The target is a DNA-binding transcriptional regulator of the MarR family from Rhodococcus, and the sequence used may represent only one domain of it. Its binding site combines helical, strand and loop surfaces, with a hydrophobic patch beside an arginine-rich stretch.

Target sequence: MSLPSSNRGLPLNQMLELNTQLRIAYRRLSRSIDTALRKHGLTFAKYEVLAVLVDSDEPVTLVPLSDYLRRHWTTTSATVDRLEHQGMAARRPNPANRRQVLIDVTQGGRAAHARATSALRSLAEGVDAPYPADRSPGDPKFGPDPVLVQALTLAENHDQGLGLFNDPAARMSCATTRQTVECGGDLIEEENSP

The binder is a nanobody of 121 residues, numbered sequentially along the chain rather than by an antibody scheme.

Starting sequence: QVQLVESGGGLVQAGGSLRLSCAASGFTFSDAFMHWYRQAPGKEREWVAAIHLSGGSTHYADSVKGRFTISRDNAKNTVYLQMNSLKPEDTAVYYCNVQILGDDGEYDHYWGQGTQVTVSS

Folding the sequences together gives this model.
Amino acid sequence: MSLPSSNRGLPLNQMLELNTQLRIAYRRLSRSIDTALRKHGLTFAKYEVLAVLVDSDEPVTLVPLSDYLRRHWTTTSATVDRLEHQGMAARRPNPANRRQVLIDVTQGGRAAHARATSALRSLAEGVDAPYPADRSPGDPKFGPDPVLVQALTLAENHDQGLGLFNDPAARMSCATTRQTVECGGDLIEEENSP
Amino acid sequence: QVQLVESGGGLVQAGGSLRLSCAASGFTFSDAFMHWYRQAPGKEREWVAAIHLSGGSTHYADSVKGRFTISRDNAKNTVYLQMNSLKPEDTAVYYCNVQILGDDGEYDHYWGQGTQVTVSS
């Protein structure tokens, strides 16, 4: 069997399998995080809101909070509502700026965040990056998951094959969307937006 | 249509009490604050109190804390302002206001027509 004369791009079946493996890996991690947070009355969405509220030195309002979390403000508002019903957050009006409602973390919210953070830290420490069952000598034991490495490698090769580095508008757009750690990744939104 | 109708204003002697009511319709109670504002003659409108309609939290201006109480009756779609220990400086037109999360993620305000409160010395 002869190889193609050009190896640019990803074979369709490889791209589809990669997407499947990424979804499986994401679901597994998500389930572990959700299990740990559920013991403290939280979802990951609630935990992320609490983390911002606890860490903020400035008053927090809905739209900037939503932008920071990369979520639509309707989703964020619903999460804040749920935190309020749990006594973990509170809204108050801002008479100095009537277009604003301020979002505070309560003492209960701070405590829940602290317990949840401890649980997540223990989860991370107890689950070293899984090595293949038949680990080889070398650095894989301290590297990222092999599925993730393969996915990033394939995305990098595809990007070079599509000529993104030859399109200044695409590079400029990528460079200006500093909402992700990796420029080649799409903005990841965990709410119900497309 | 958001509609707000205030009632319960009147003339009262200093130290007395009044209870204002605001009947509200035309919006969803779950995502709103109801406010009372007041405006004395020749002065700017000032905020008095608020209640969060979904969470029930209450908030007051310093000038009325301990004397005024905001409350609600969801069955009647009505918000109340109980005003005790009234002073002549409480004399104003009192406005009901609702603050609702708008389509752009910012909050919009809607106003009633107001009810006069006069506190005589």

All structures and effects on binding described here are computed, not measured.

In the starting model, the nanobody's Phe33, His35, Trp47, His52 and His59 cover the target's strand residues Arg91 and Arg92 and the following prolines, Pro93 and Pro95. CDR3 engages the target loop from Arg98 to Val101 and reaches the helical residues Leu62 and Trp73. This design is the first baseline, and each trial is compared with the baseline then current.

The first trial, L101F in CDR3, is expected to reduce affinity sharply. The binder's Leu101 rests against the target's Leu62 and Trp73, whereas the phenylalanine variant yields no reliable model of the complex. Both side chains are hydrophobic, so the difficulty may be shape: a flat, rigid ring cannot always fill the space of a branched leucine.

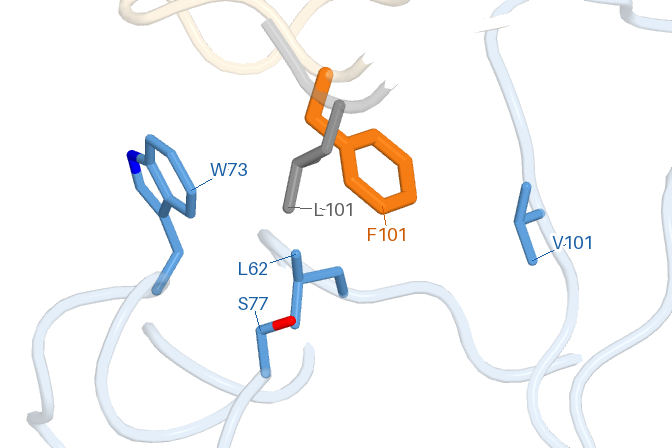
L101F overlaid on the earlier pose near target Leu62 and Trp73, with the old side chain gray, the new one orange and target residues blue. Dashes in these pictures mark polar contacts in a single prediction; only those that persist from model to model count as bonds in the text.

With Y107P, also in CDR3, the nanobody is expected to be a much weaker binder. Tyr107 forms a main-chain hydrogen bond with the target's Arg99 and lies against Arg99 and Val101. The variant cannot be placed with confidence. Proline has no amide hydrogen to donate, restricts the backbone and removes the aromatic surface, and any of these could contribute.

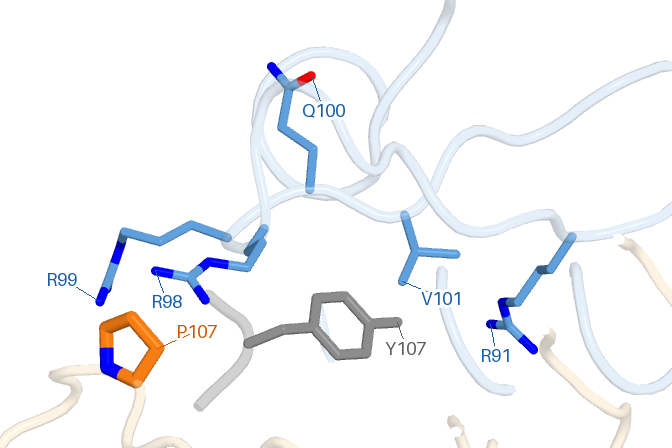
Y107P overlaid on the earlier pose beside target Arg98, Arg99, Gln100 and Val101.

Together, H52Y in CDR2 and D104G in CDR3 are expected to enhance affinity. His52 touches only the target's Arg91, while the longer tyrosine contacts and hydrogen-bonds to both Arg91 and Glu84. Gly104 gives up the aspartate's salt bridge to Arg99 and merely grazes the target's Val63 and Trp73. Meanwhile, the binder's Glu106 gains a salt bridge to Arg99, and Tyr107 picks up Gln100. The contributions of the two replacements cannot be separated, and both enter the baseline.

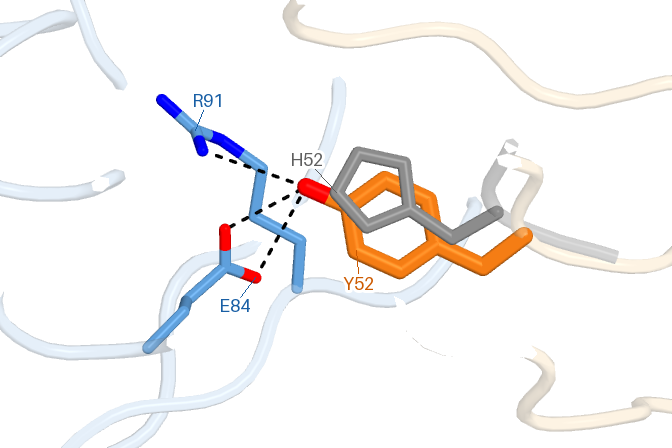
H52Y with target Glu84 and Arg91.

G104S is expected to leave affinity essentially unchanged. Like glycine, serine only brushes the target's Val63 and Trp73, so a small polar side chain seems to fit here without adding anything useful. The baseline keeps glycine.

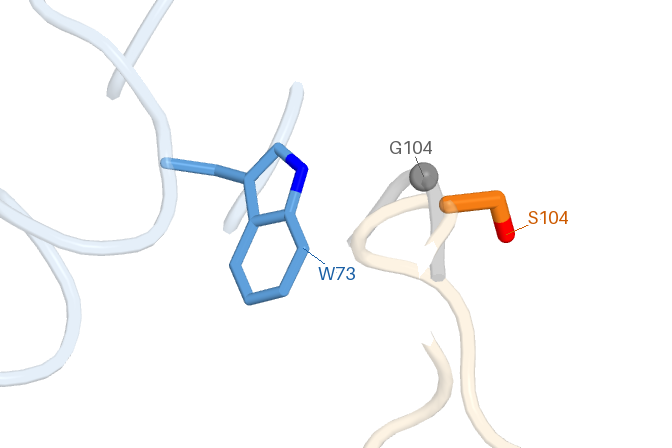
G104S next to target Trp73.

The CDR3 replacement H109N is expected to give a stronger binder. Asparagine does what histidine did, lying against the target's Arg98 and hydrogen-bonding to its backbone. Elsewhere, the framework residue Trp111 comes into contact with Arg98, while the binder's Phe33 loses touch with Pro93. The smaller amide may let the framework settle closer to the arginine, although the contacts do not establish this. Asn109 is carried forward.

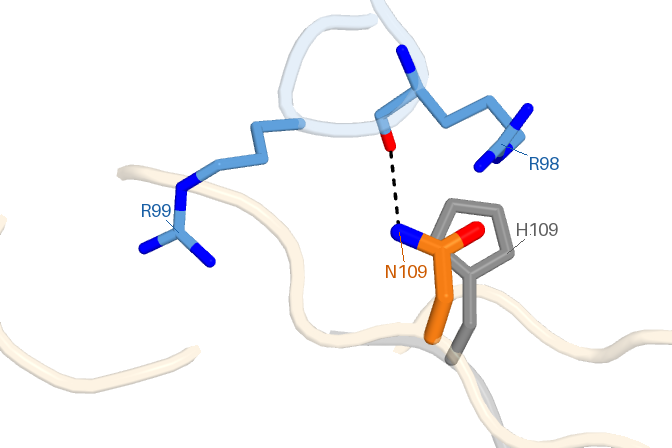
H109N beside target Arg98 and Arg99.

For G105W, a large drop in affinity is expected. Gly105 of CDR3 skims the target's Leu62, Val63 and Trp73, and with tryptophan in its place no dependable binding mode emerges. The patch might seem to invite an aromatic ring, but there may be no room for one, or the loop may need a backbone conformation that favors glycine.

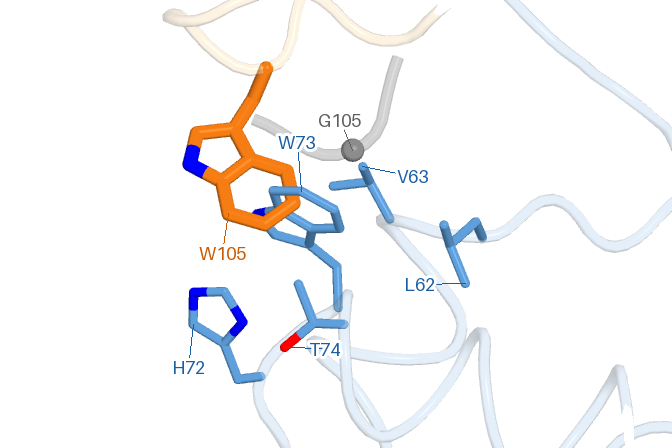
G105W overlaid on the earlier pose near target Leu62, Val63 and Trp73.

D108P is expected to make the nanobody a far weaker binder. Asp108 of CDR3 forms a salt bridge with the target's Arg99, whereas proline makes only glancing contact with Arg99 and Glu191. The binder's Glu106 also stops lying against Arg99, and Tyr107 loses its packing with Arg99 and Gln100, although Phe33 regains Pro93. This spread to neighboring residues suggests that proline distorts the loop as well as removing a charge.

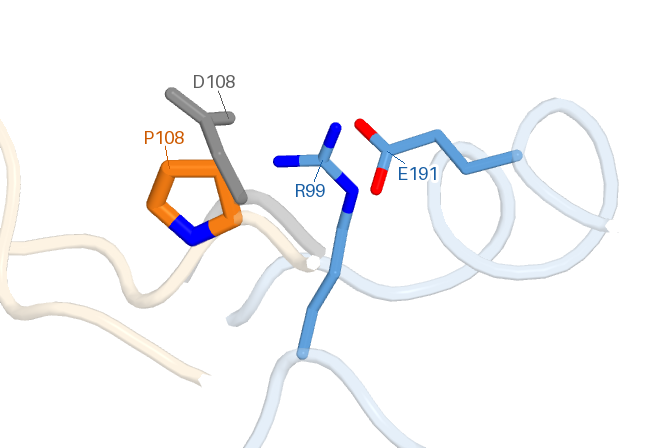
D108P with target Arg99 and Glu191, the old binder superimposed on the new pose.

Combining the reversion Y52H with Q99G in CDR3 is expected to reduce affinity greatly. In the baseline, Tyr52 leans on the target's Arg91, and the binder's Gln99 hydrogen-bonds to the backbone of Arg98 and Gln100. The variant has no convincing modelled complex. Glycine cannot supply these side-chain bonds, and histidine was accommodated in the starting design, so suspicion falls on Q99G, although the trial does not isolate it.

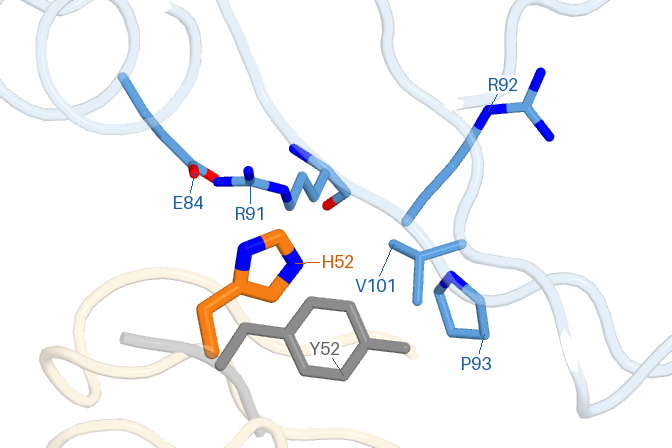
Y52H overlaid on the earlier pose near target Glu84 and Arg91.

L101R is expected to produce a much weaker binder. The leucine's contact with the target's Leu62 and Trp73 gives way to an uncertain placement of the whole nanobody. Arginine brings a long, charged side chain to a hydrophobic spot. Taken with the phenylalanine result, this suggests that the position selects for shape as well as nonpolar character.

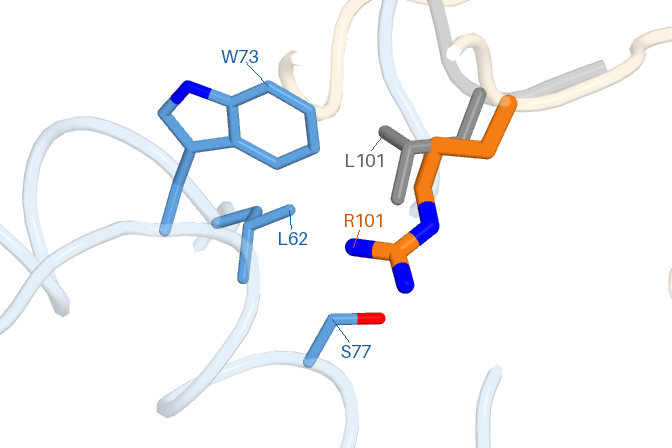
L101R overlaid on the earlier pose near target Leu62, Trp73 and Ser77.

The pair Y52H and L101G is expected to lower affinity severely. It shortens the side chain against the target's Arg91 and deletes the one against Leu62 and Trp73, and no trustworthy complex is found. Losing the hydrophobic contact is a plausible cause, given the other results at binder position 101, but the reversion may share responsibility.

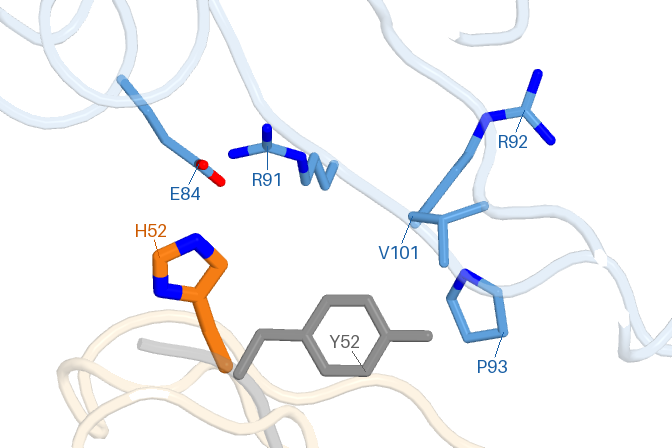
Y52H, here paired with L101G, overlaid on the earlier pose near target Glu84 and Arg91.

When Y52H accompanies Y107H, the design is expected to be a far weaker binder. Besides Tyr52's contact with the target's Arg91, the replacements affect Tyr107, which now lies along Arg99, Gln100 and Val101. The binding mode becomes uncertain. Histidine could in principle keep the main-chain hydrogen bond to Arg99, so the larger tyrosine ring may matter in itself, but the effect of position 52 cannot be excluded.

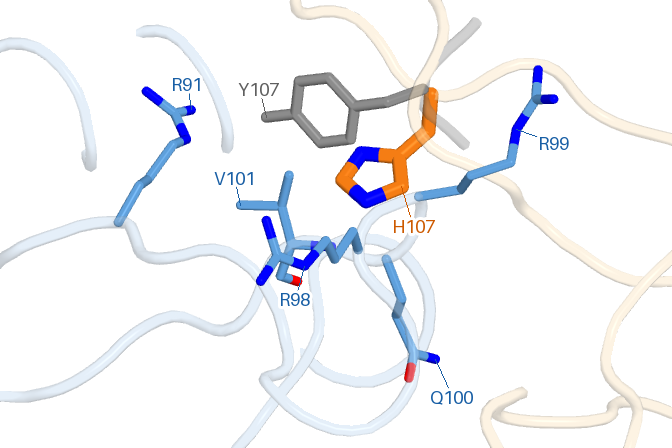
Y107H beside target Arg99, Gln100 and Val101.

E106Y in CDR3 is expected to enhance affinity. The glutamate lies against the target's Arg99 and forms a salt bridge with it, while tyrosine keeps the packing and extends it to Val63. The binder's Phe33 recovers Pro93, and Asp108 loses its own salt bridge to Arg99. Charge pairing with this arginine therefore appears dispensable, perhaps because exposed salt bridges compete with water, whereas a ring can cover both arginine and valine. Tyr106 joins the baseline.

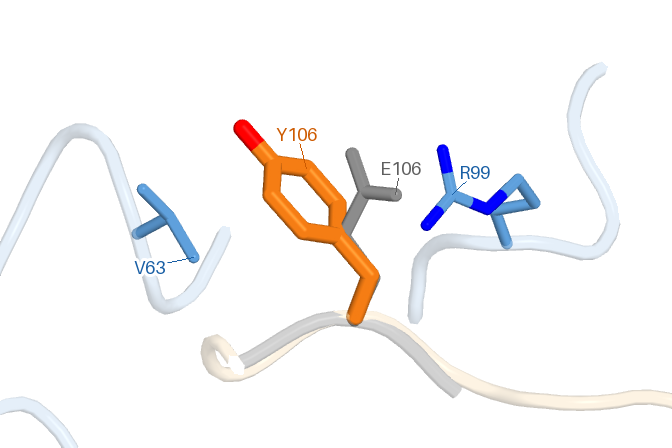
E106Y with target Val63 and Arg99.

The CDR2 replacement H59E is expected to reduce affinity. Histidine and glutamate both lie against the target's Arg92 and Pro93, and the new negative charge forms no salt bridge. The unchanged contacts do not explain the loss, though a ring may suit this surface better than a strongly hydrated carboxylate. His59 stays.

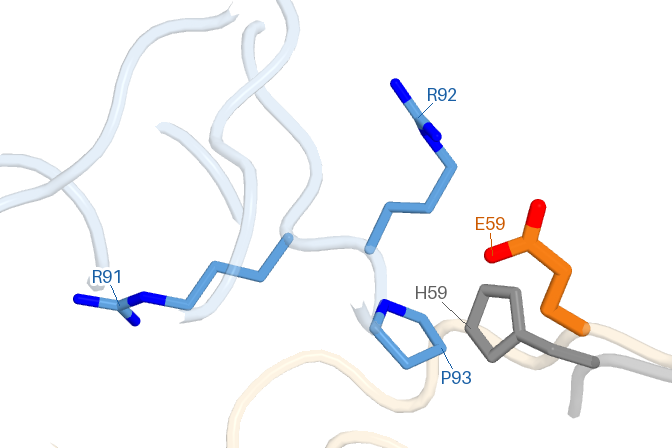
H59E with target Arg91, Arg92 and Pro93.

With G105Y, a much weaker binder is expected. Glycine's light contact with the target's Leu62, Val63 and Trp73 is exchanged for a complex that cannot be modelled reliably. The result matches that for tryptophan and supports the inference that an aromatic side chain does not fit here, although one is favored at the adjacent position 106.

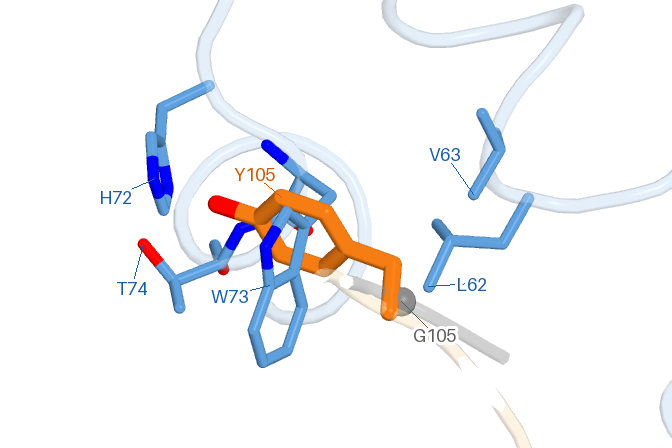
G105Y overlaid on the earlier pose near target Leu62, Val63 and Trp73.

G104I is expected to reduce affinity by a wide margin. Isoleucine, like glycine, makes only marginal contact with the target's Val63 and Trp73, and the nanobody shifts on the target. Since serine is tolerated and the starting design carries aspartate, the bulky β-branched side chain may disturb the loop without gaining hydrophobic contact in return. Gly104 is retained.

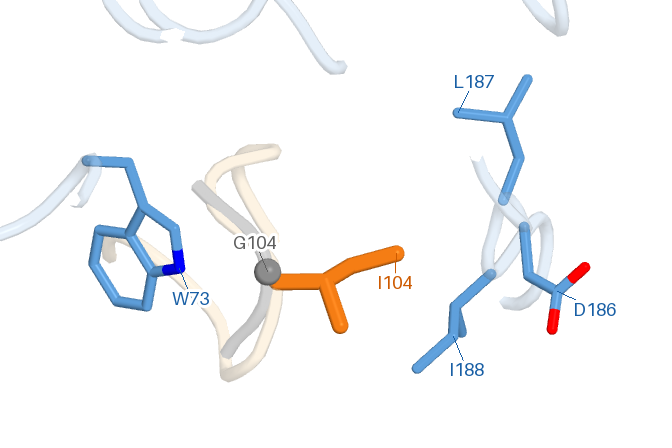
G104I with target Trp73, Asp186, Leu187 and Ile188, the old binder superimposed on the new pose.

The best design overall carries H52Y, D104G, E106Y and H109N. It is expected to be a far stronger binder than the starting nanobody, although its interface is modelled with only moderate confidence. In this model, Tyr52 hydrogen-bonds to the target's Arg91 and rests against Glu84.

Final sequence: QVQLVESGGGLVQAGGSLRLSCAASGFTFSDAFMHWYRQAPGKEREWVAAIYLSGGSTHYADSVKGRFTISRDNAKNTVYLQMNSLKPEDTAVYYCNVQILGDGGYYDNYWGQGTQVTVSS

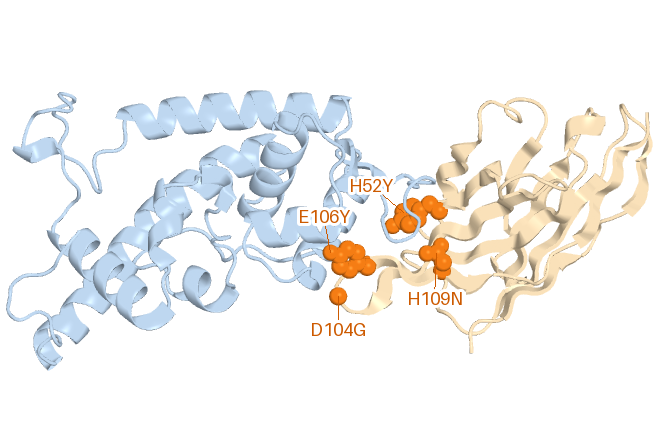
The final complex, with the target pale blue, the binder pale orange and side chains that differ from the start shown as orange spheres.

For this target, the predictions favor a binder that covers the arginines with neutral, often aromatic side chains and hydrogen-bonds to the loop backbone. In CDR3, that means Tyr106 across the target's Val63 and Arg99, Tyr107 along Arg99 to Val101, and the amides of Gln99 and Asn109 directed at the main chain around Arg98. Leu101 provides the preferred aliphatic fit against the target's Leu62 and Trp73. The binder's Tyr52 and His59 suit the strand near Arg91 and Arg92, supported by the untested Phe33, His35, Tyr37, Trp47, Ala50 and Trp111. Binder position 104 is best kept small and position 105 as glycine. The predictions disfavor bulk at those two positions, phenylalanine or arginine at 101, proline at 107 or 108, and glutamate at 59, despite the positive charge nearby.